# Nanobody variants against Nitrososphaeria acylphosphatase

Target, acylphosphatase from Nitrososphaeria: MNDLDWNKDGQIKVRVHIIVKGKVQGVYFRQNAQRVCNGYGVTGWVRNMEDGSVETILEGDKNSVEDAISWFKVGPPSAHVEKIELRYDRYSGEFQDFKINY

Starting nanobody, numbered sequentially along the chain: EVQLVESGGGLVQAGGSLRLFCAASGFTLSNYLVAWLRQAPGKRREWVALIFRYGGTLYADSVKDRFTISRDNAKNTVSLQMNSLKPEDTAIYFCARISATSPPLWGQGTQVTVSS

A model of the two together, with the target as the first chain:
């Protein structure tokens, strides 16, 4: 399926900061996040936090970023996402790909 | 009013198959990430299959190669074909609409019971 159907607002670029809480580390969360974001053309990064949460920055067109957010609410099969906290920010354009930060 | 309604559950022998259906009313299901989840007695709800807006799919390891999620846009439904069923697949199965901007929408669930 091409991306035209879900790019209605594709001219609008957004940046979203997300904290994912629950059983979200040690479950391949970052690797799956990278796969999903690459499939949507979403850039940014994802990392594990010392408090057990996962932190991510997503940038891209609004529809693609919001589709990726829907996945972050669920996570990979072994994860148990209990809560996400998110904040929309001004798009910066600083990222060229989606990276796992360690 | 917006709704999801699951159907197709029942009693089946181990090794058998069932097909579950999730029908949406009041909105277009293909505009959302849709998940099948299950809740076995005494356990928390866990997702087993996802279908993305673009058509990509993901499966939990426990059901991979046995379950297939698919979407029928003309009927506004998502289905779950469940093959090679095991007693541990016994659960209430729910479909859910997932979006970035609103809380998940759930159906009431359909019972699947797999006898040994």
């Amino acid at each position: 399926m091409n991306d035209l159907d879900w790019n209605k607002d594709g001219q609008i670029k957004v940046r979203v900061h997300i904290i994912v809480k629950g059983k979200v580390q040690g479950v391949y969360f970052r690797q799956n996040a990278q796969r999903v974001c690459n499939g949507y053309g979403v850039t940014g990064w994802v990392r594990n936090m010392e408090d057990g949460s996962v932190e991510t920055i997503l940038e891209g067109d609004k529809n693609s970023v919001e589709d990726a957010i829907s996945w972050f609410k669920v996570g990979p099969p072994s994860a148990h996402v209990e809560k996400i906290e998110l904040r929309y920010d001004r798009y910066s354009g600083e990222f060229q790909d989606f990276k796992i930060n360690y | 009013e917006v709704q999801l309604v699951e159907s197709g559950g029942g009693l089946v022998q181990a090794g058998g198959s069932l097909r579950l259906f999730c029908a949406a009313s009041g909105f277009t299901l293909s505009n959302y990430l849709v998940a099948w989840l299950r809740q076995a007695p005494g356990k928390r709800r866990e997702w087993v299959a996802l279908i993305f807006r673009y058509g990509g799919t993901l499966y939990a390891d426990s059901v991979k190669d046995r379950f297939t999620i698919s979407r029928d846009n003309a009927k506004n439904t998502v289905s779950l074909q469940m093959n090679s069923l095991k007693p541990e697949d016994t659960a209430i199965y729910f479909c859910a609409r997932i979006s970035a901007t609103s809380p998940p929408l759930w159906g009431q669930g359909t019972q699947v019971t797999v006898s040994s």

All structures and outcomes here come from a computer model, and none is measured in an experiment.

## F52G + A100P

F52G + A100P is predicted to bind worse than the starting design. In that design, CDR2's Phe52 rests against the target's Tyr40 and Trp71, while CDR3's Ala100 contacts target Glu66 and Ile69 and hydrogen-bonds through its backbone to Ser70 and Lys73. Glycine removes the ring, and proline has no backbone NH to donate. The model cannot place the variant reliably, and either change could be responsible.

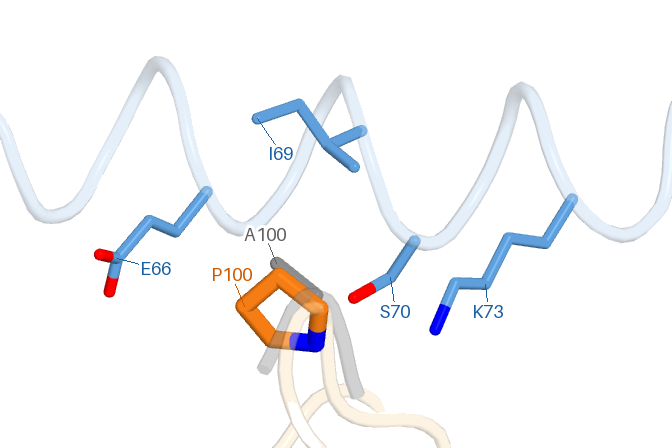
A100P near target Glu66, Ile69, Ser70 and Lys73, with the old side chain gray, the new one orange and target residues blue. In every panel, a dashed line is a polar contact in that particular model; the description keeps to bonds found in a majority of the models.

## F52W + R53Q

With F52W + R53Q, predicted binding is much weaker. Tryptophan needs more room than Phe52 beside the target's aromatic rings, and neutral glutamine cannot reproduce the salt bridge from CDR2's Arg53 to target Asp67. No dependable complex emerges to separate the two effects.

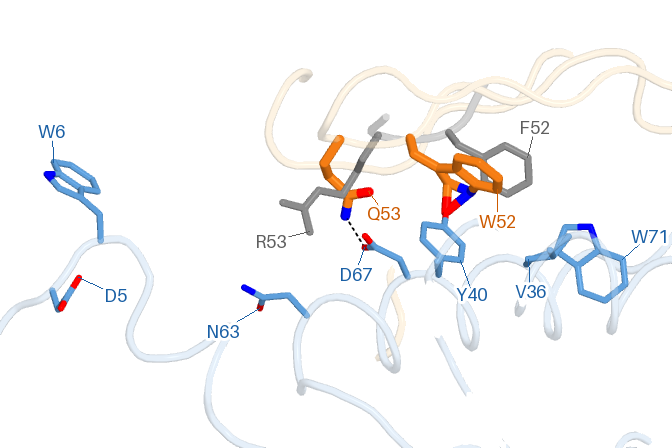
F52W + R53Q with target Tyr40, Asn63, Asp67 and Trp71.

## L33M

L33M is predicted to bind better and becomes the incumbent. In CDR1, Met33 lies against target Ser70 and Trp71 just as leucine does, and the binder's Tyr54 gains contact with target Asp67. The flexible, unbranched methionine may settle more easily against this helix, though its unchanged partners leave the reason uncertain.

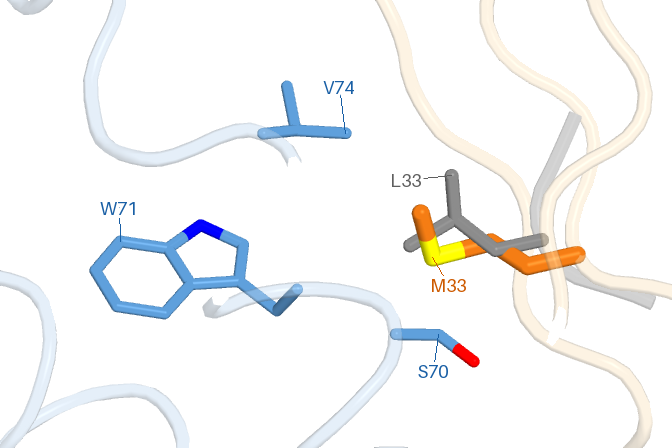
L33M beside target Ser70, Trp71 and Val74.

## Y54F

Y54F leaves predicted binding about the same, so Tyr54 stays. This CDR2 tyrosine hydrogen-bonds to target Asn63 and touches both Asn63 and Asp67. Phenylalanine, lacking the hydroxyl, keeps only the Asp67 contact, which suggests that the hydrogen bond contributes little.

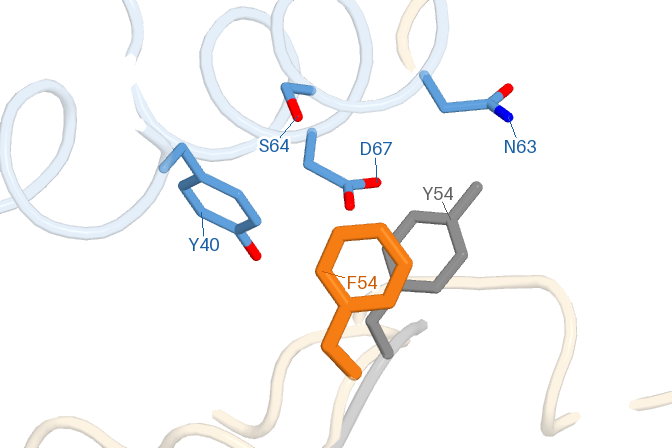
Y54F with target Tyr40, Asn63, Ser64 and Asp67.

## F52K + L58R

F52K + L58R is far less likely to bind, by the model. The incumbent's Phe52 nestles among target Tyr40, Asp67 and Trp71, and Leu58, also in CDR2, grazes target Val36 and Trp71. Two positive charges may be costly on this largely nonpolar patch, but the variant's placement is uncertain and neither change is isolated.

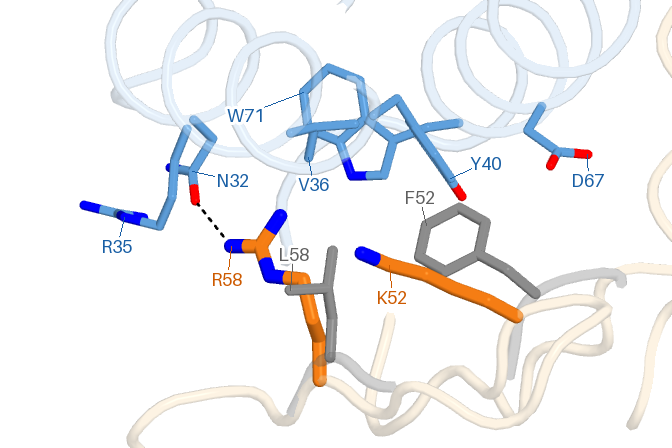
F52K + L58R near target Val36, Tyr40, Asp67 and Trp71.

## G56T

Predicted binding is stronger with G56T, which joins Met33 in the incumbent. Gly56 in CDR2 has no lasting contact with the target, whereas threonine just reaches target Tyr40. Elsewhere, framework Arg44 meets target His80, and the binder's Arg53 loses a hydrogen bond to target Asn63. Threonine may help by extending the contact surface or by restraining a flexible loop.

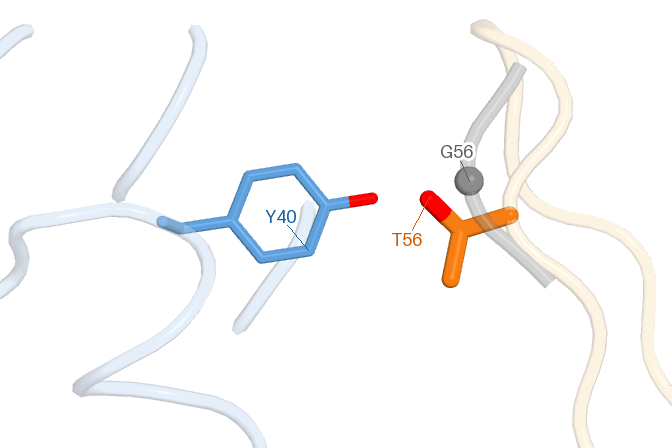
G56T next to target Tyr40.

## F52Y

F52Y is predicted to bind far worse. It adds only a hydroxyl to the binder ring that sits among target Tyr40, Asp67 and Trp71, yet the model no longer finds a convincing complex. The site may have neither room nor a suitable partner for a polar group at the ring's tip.

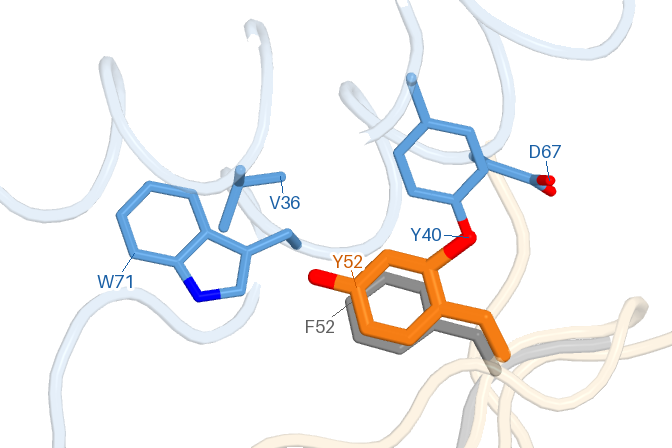
F52Y among target Val36, Tyr40, Asp67 and Trp71.

## F52L

F52L also makes predicted binding much weaker. Leucine still touches target Tyr40 but loses Asp67 and Trp71. The binder's Arg53 gains packing against target Asp67 while giving up a hydrogen bond to the backbone of Asn63. Being hydrophobic is apparently insufficient here: the site seems to need phenylalanine's size and flat shape, so Phe52 stays.

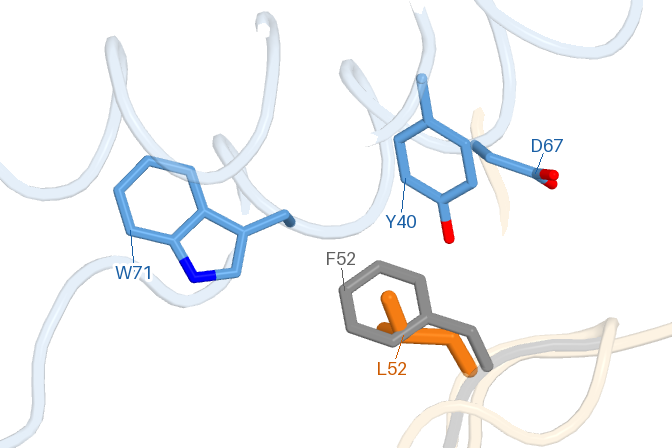
F52L with target Tyr40, Asp67 and Trp71.

## R53S

By the model, R53S is much less likely to bind. Arg53 forms a salt bridge with target Asp67 and a hydrogen bond to the backbone of target Asn63, and the short, neutral serine offers only a hydrogen bond to Asp67. New contacts from binder Tyr54 to target Tyr40, and from binder Ile98's backbone to target Ser70, do not compensate. Arginine's charge and reach probably both matter.

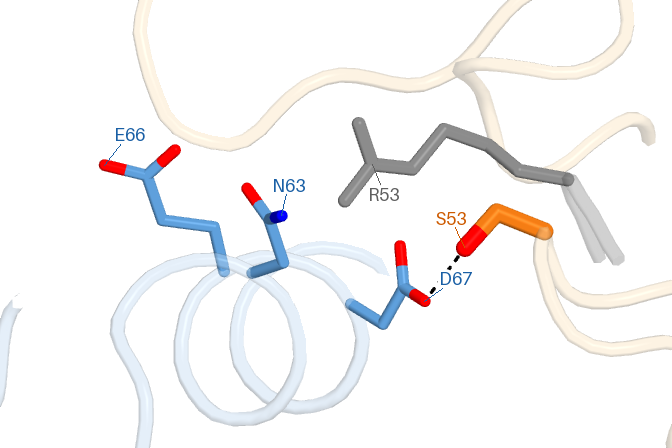
R53S near target Asn63, Glu66 and Asp67.

## S102Q

S102Q makes no real difference to predicted binding and is not kept. Both serine and glutamine at this CDR3 position hydrogen-bond to target Lys73 through their backbone, an interaction that does not call for a particular side chain.

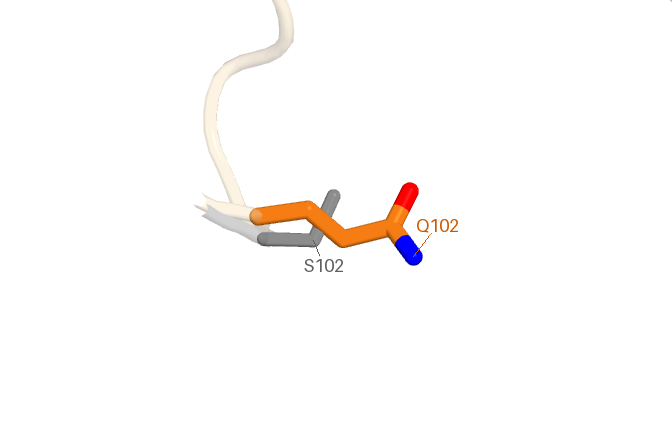
S102Q, with no target residue near enough to draw.

## I98S + A100Y

For I98S + A100Y, predicted binding is far weaker. CDR3's Ile98 covers target Ser70, Lys73 and Val74, and serine removes most of that nonpolar bulk. Tyrosine may meanwhile crowd the spot where Ala100 sits close to target Glu66 and Ile69. The model gives no trustworthy arrangement, and the loss could come from either change or both.

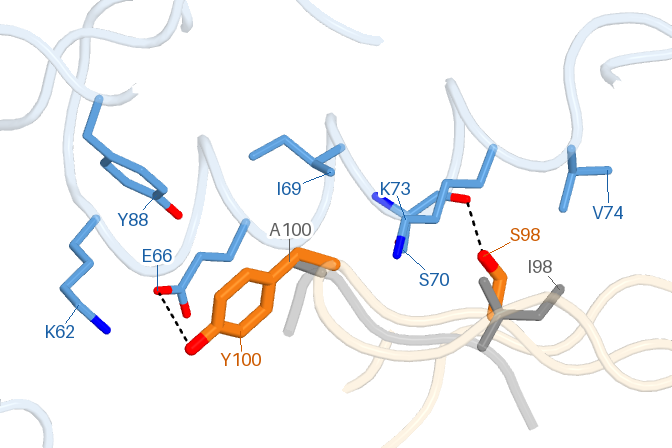
I98S + A100Y with target Glu66, Ile69, Ser70, Lys73 and Val74.

## T28I

T28I is predicted to bind about as well as the incumbent, which keeps Thr28. Neither threonine nor isoleucine at this CDR1 position holds a consistent contact with the target, so the more hydrophobic side chain has no evident partner.

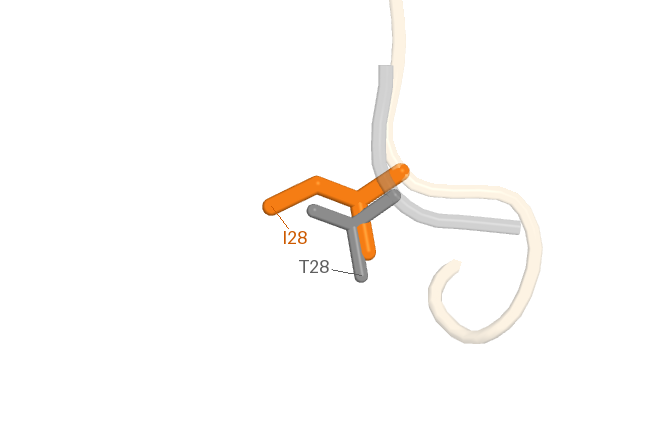
T28I, with no target residue within drawing distance.

## Y54H + Y59H

With Y54H + Y59H, predicted binding is essentially unchanged, and neither change is kept. In this incumbent Tyr54 only brushes target Asn63 and Asp67, and histidine leans against target Tyr40 instead. Position 59 of CDR2 makes no stable target contact with either side chain. One modest contact seems to be traded for another.

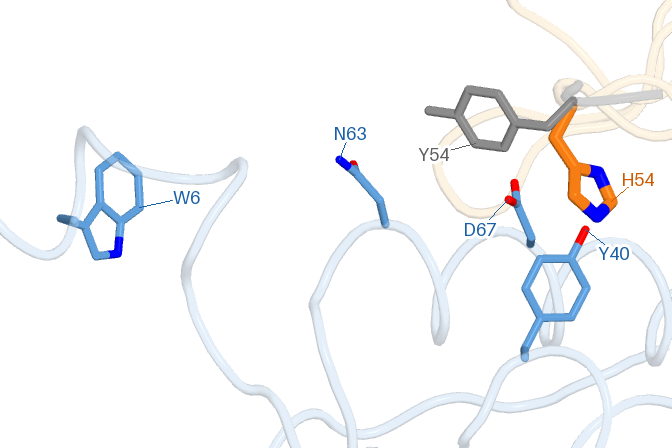
Y54H near target Tyr40, Asn63 and Asp67.

## Y54R

Y54R is more likely to bind, by the model, and is carried forward with Met33 and Thr56. Where tyrosine skims target Asn63 and Asp67, arginine lies against target Tyr40, hydrogen-bonds to Ser64 and forms a salt bridge with Asp67. Histidine also reaches Tyr40, in a variant with no gain, so the benefit probably comes from arginine's charged, hydrogen-bonding tip.

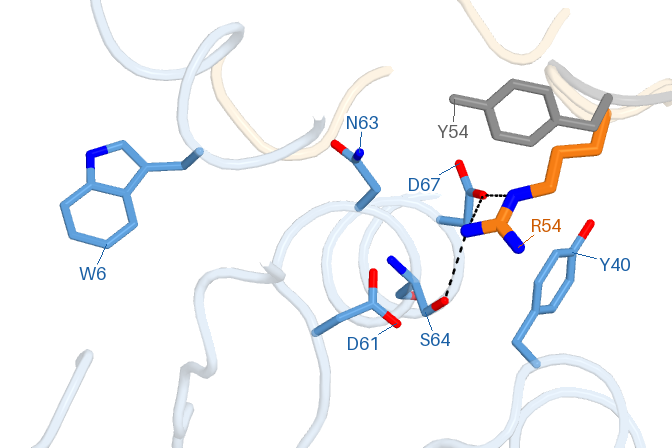
Y54R with target Tyr40, Asn63, Ser64 and Asp67.

## Y59H + A100K

Y59H + A100K is predicted to bind much worse. The binder's Tyr59 now lightly touches target Pro77, and Ala100 retains its close approach to the target helix. Lysine might be expected to suit target Glu66, but no reliable complex forms in the model. Since Y59H is tolerated alongside Y54H, crowding by the long lysine is the likelier cause, although A100K is not tried alone.

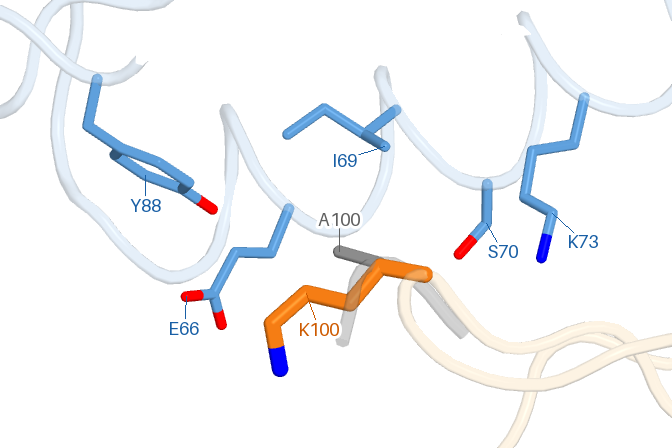
A100K beside target Glu66, Ile69, Ser70 and Lys73.

## S99H

Predicted binding holds level with S99H, and Ser99 remains. Histidine preserves the backbone hydrogen bond from this CDR3 position to target Lys73, and its ring adds no contact. As at binder position 102, the main chain seems to do the work.

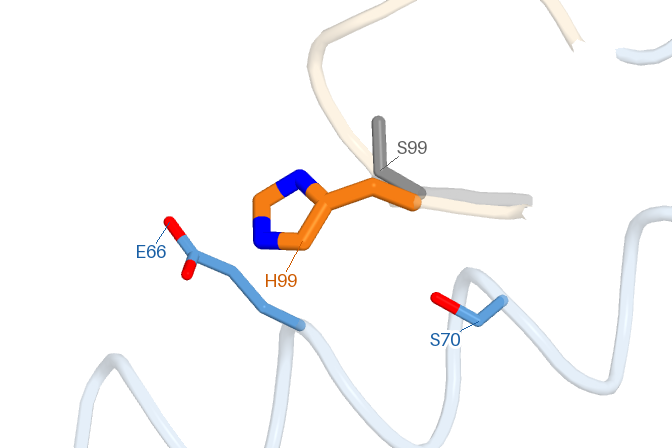
S99H near target Glu66 and Ser70.

## R53Y

R53Y is far less likely to bind, according to the model, which cannot settle on a placement. Tyrosine is large and can donate a hydrogen bond, but it cannot replace Arg53's salt bridge to target Asp67 and may miss the backbone of Asn63. Together with R53S, this suggests that the position needs positive charge, even with Arg54 next door.

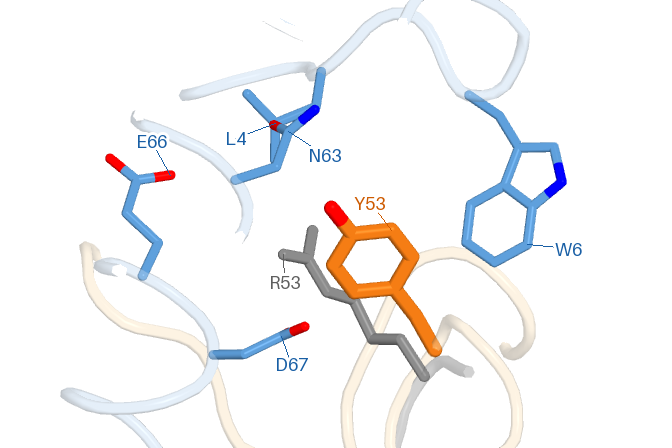
R53Y with target Asn63, Glu66 and Asp67.

## T28I + P104I

T28I + P104I is predicted to bind better, and both changes enter the incumbent. Position 28 still makes no persistent target contact. In CDR3, Ile104 just reaches target Lys73 and Val74, which proline does not. T28I alone has no clear effect on an earlier incumbent, so P104I is the probable source of the gain, perhaps through this light contact or a freer backbone.

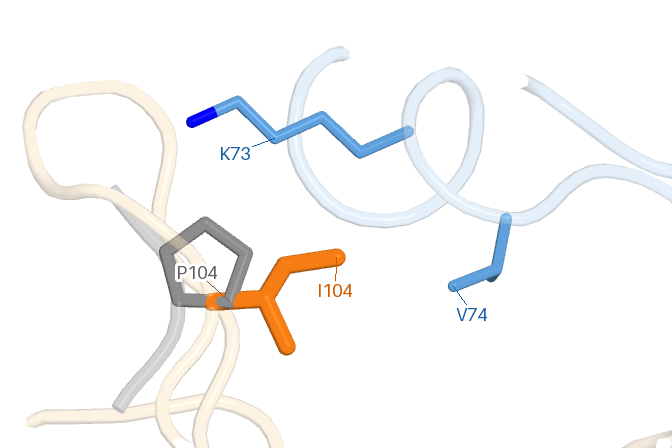
P104I next to target Lys73 and Val74.

## I98V

I98V leaves predicted binding roughly where it is, so Ile98 stays. Valine keeps isoleucine's contacts with target Ser70 and Lys73, and the binder's Met33 picks up target Val74. A slightly smaller branched, nonpolar side chain appears to serve equally well.

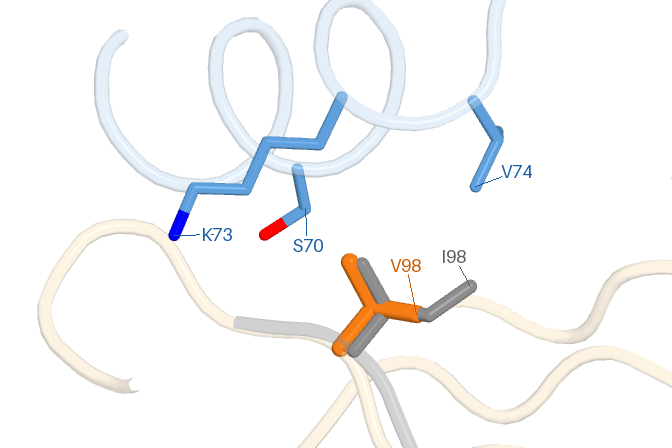
I98V with target Ser70, Lys73 and Val74.

## Final design

The best design overall carries T28I + L33M + Y54R + G56T + P104I. It is predicted to bind far better than the starting nanobody, and the model is confident of its interface.

Final sequence: EVQLVESGGGLVQAGGSLRLFCAASGFILSNYMVAWLRQAPGKRREWVALIFRRGTTLYADSVKDRFTISRDNAKNTVSLQMNSLKPEDTAIYFCARISATSPILWGQGTQVTVSS

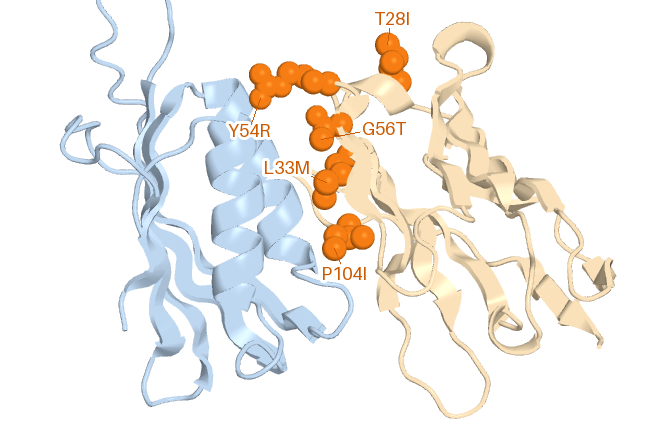
The final complex, with the target pale blue, the binder pale orange and side chains that differ from the start as orange spheres.

## What the target wants from a binder

The predictions favor a binder that covers the target helix from Asn63 to Val74, along with nearby Tyr40. The target's Tyr40 and Trp71 call for phenylalanine at binder position 52. Beside it, Met33 is preferred to leucine against target Ser70 and Trp71, and Thr56, which hydrogen-bonds to target Tyr40 in the final complex, is preferred to glycine.

The acidic part of the helix favors arginine at binder positions 53 and 54. Both pair with target Asp67. Arg53 also reaches target Glu66 and the backbone of Asn63, while Arg54 engages target Ser64 and Tyr40.

In CDR3, the model favors isoleucine or valine at 98 and probably isoleucine at 104. Positions 99 and 102 bond to target Lys73 through their backbone and accept the substitutions tried. Framework Trp47 and Ala60, never varied, cover the target's Gly75 to Pro77 loop.

The clearest things to avoid, by these predictions, are replacing the binder's Phe52, even with tyrosine or leucine, and removing the charge of Arg53. Proline or a large residue in place of binder Ala100 also looks risky, though that evidence comes only from paired changes.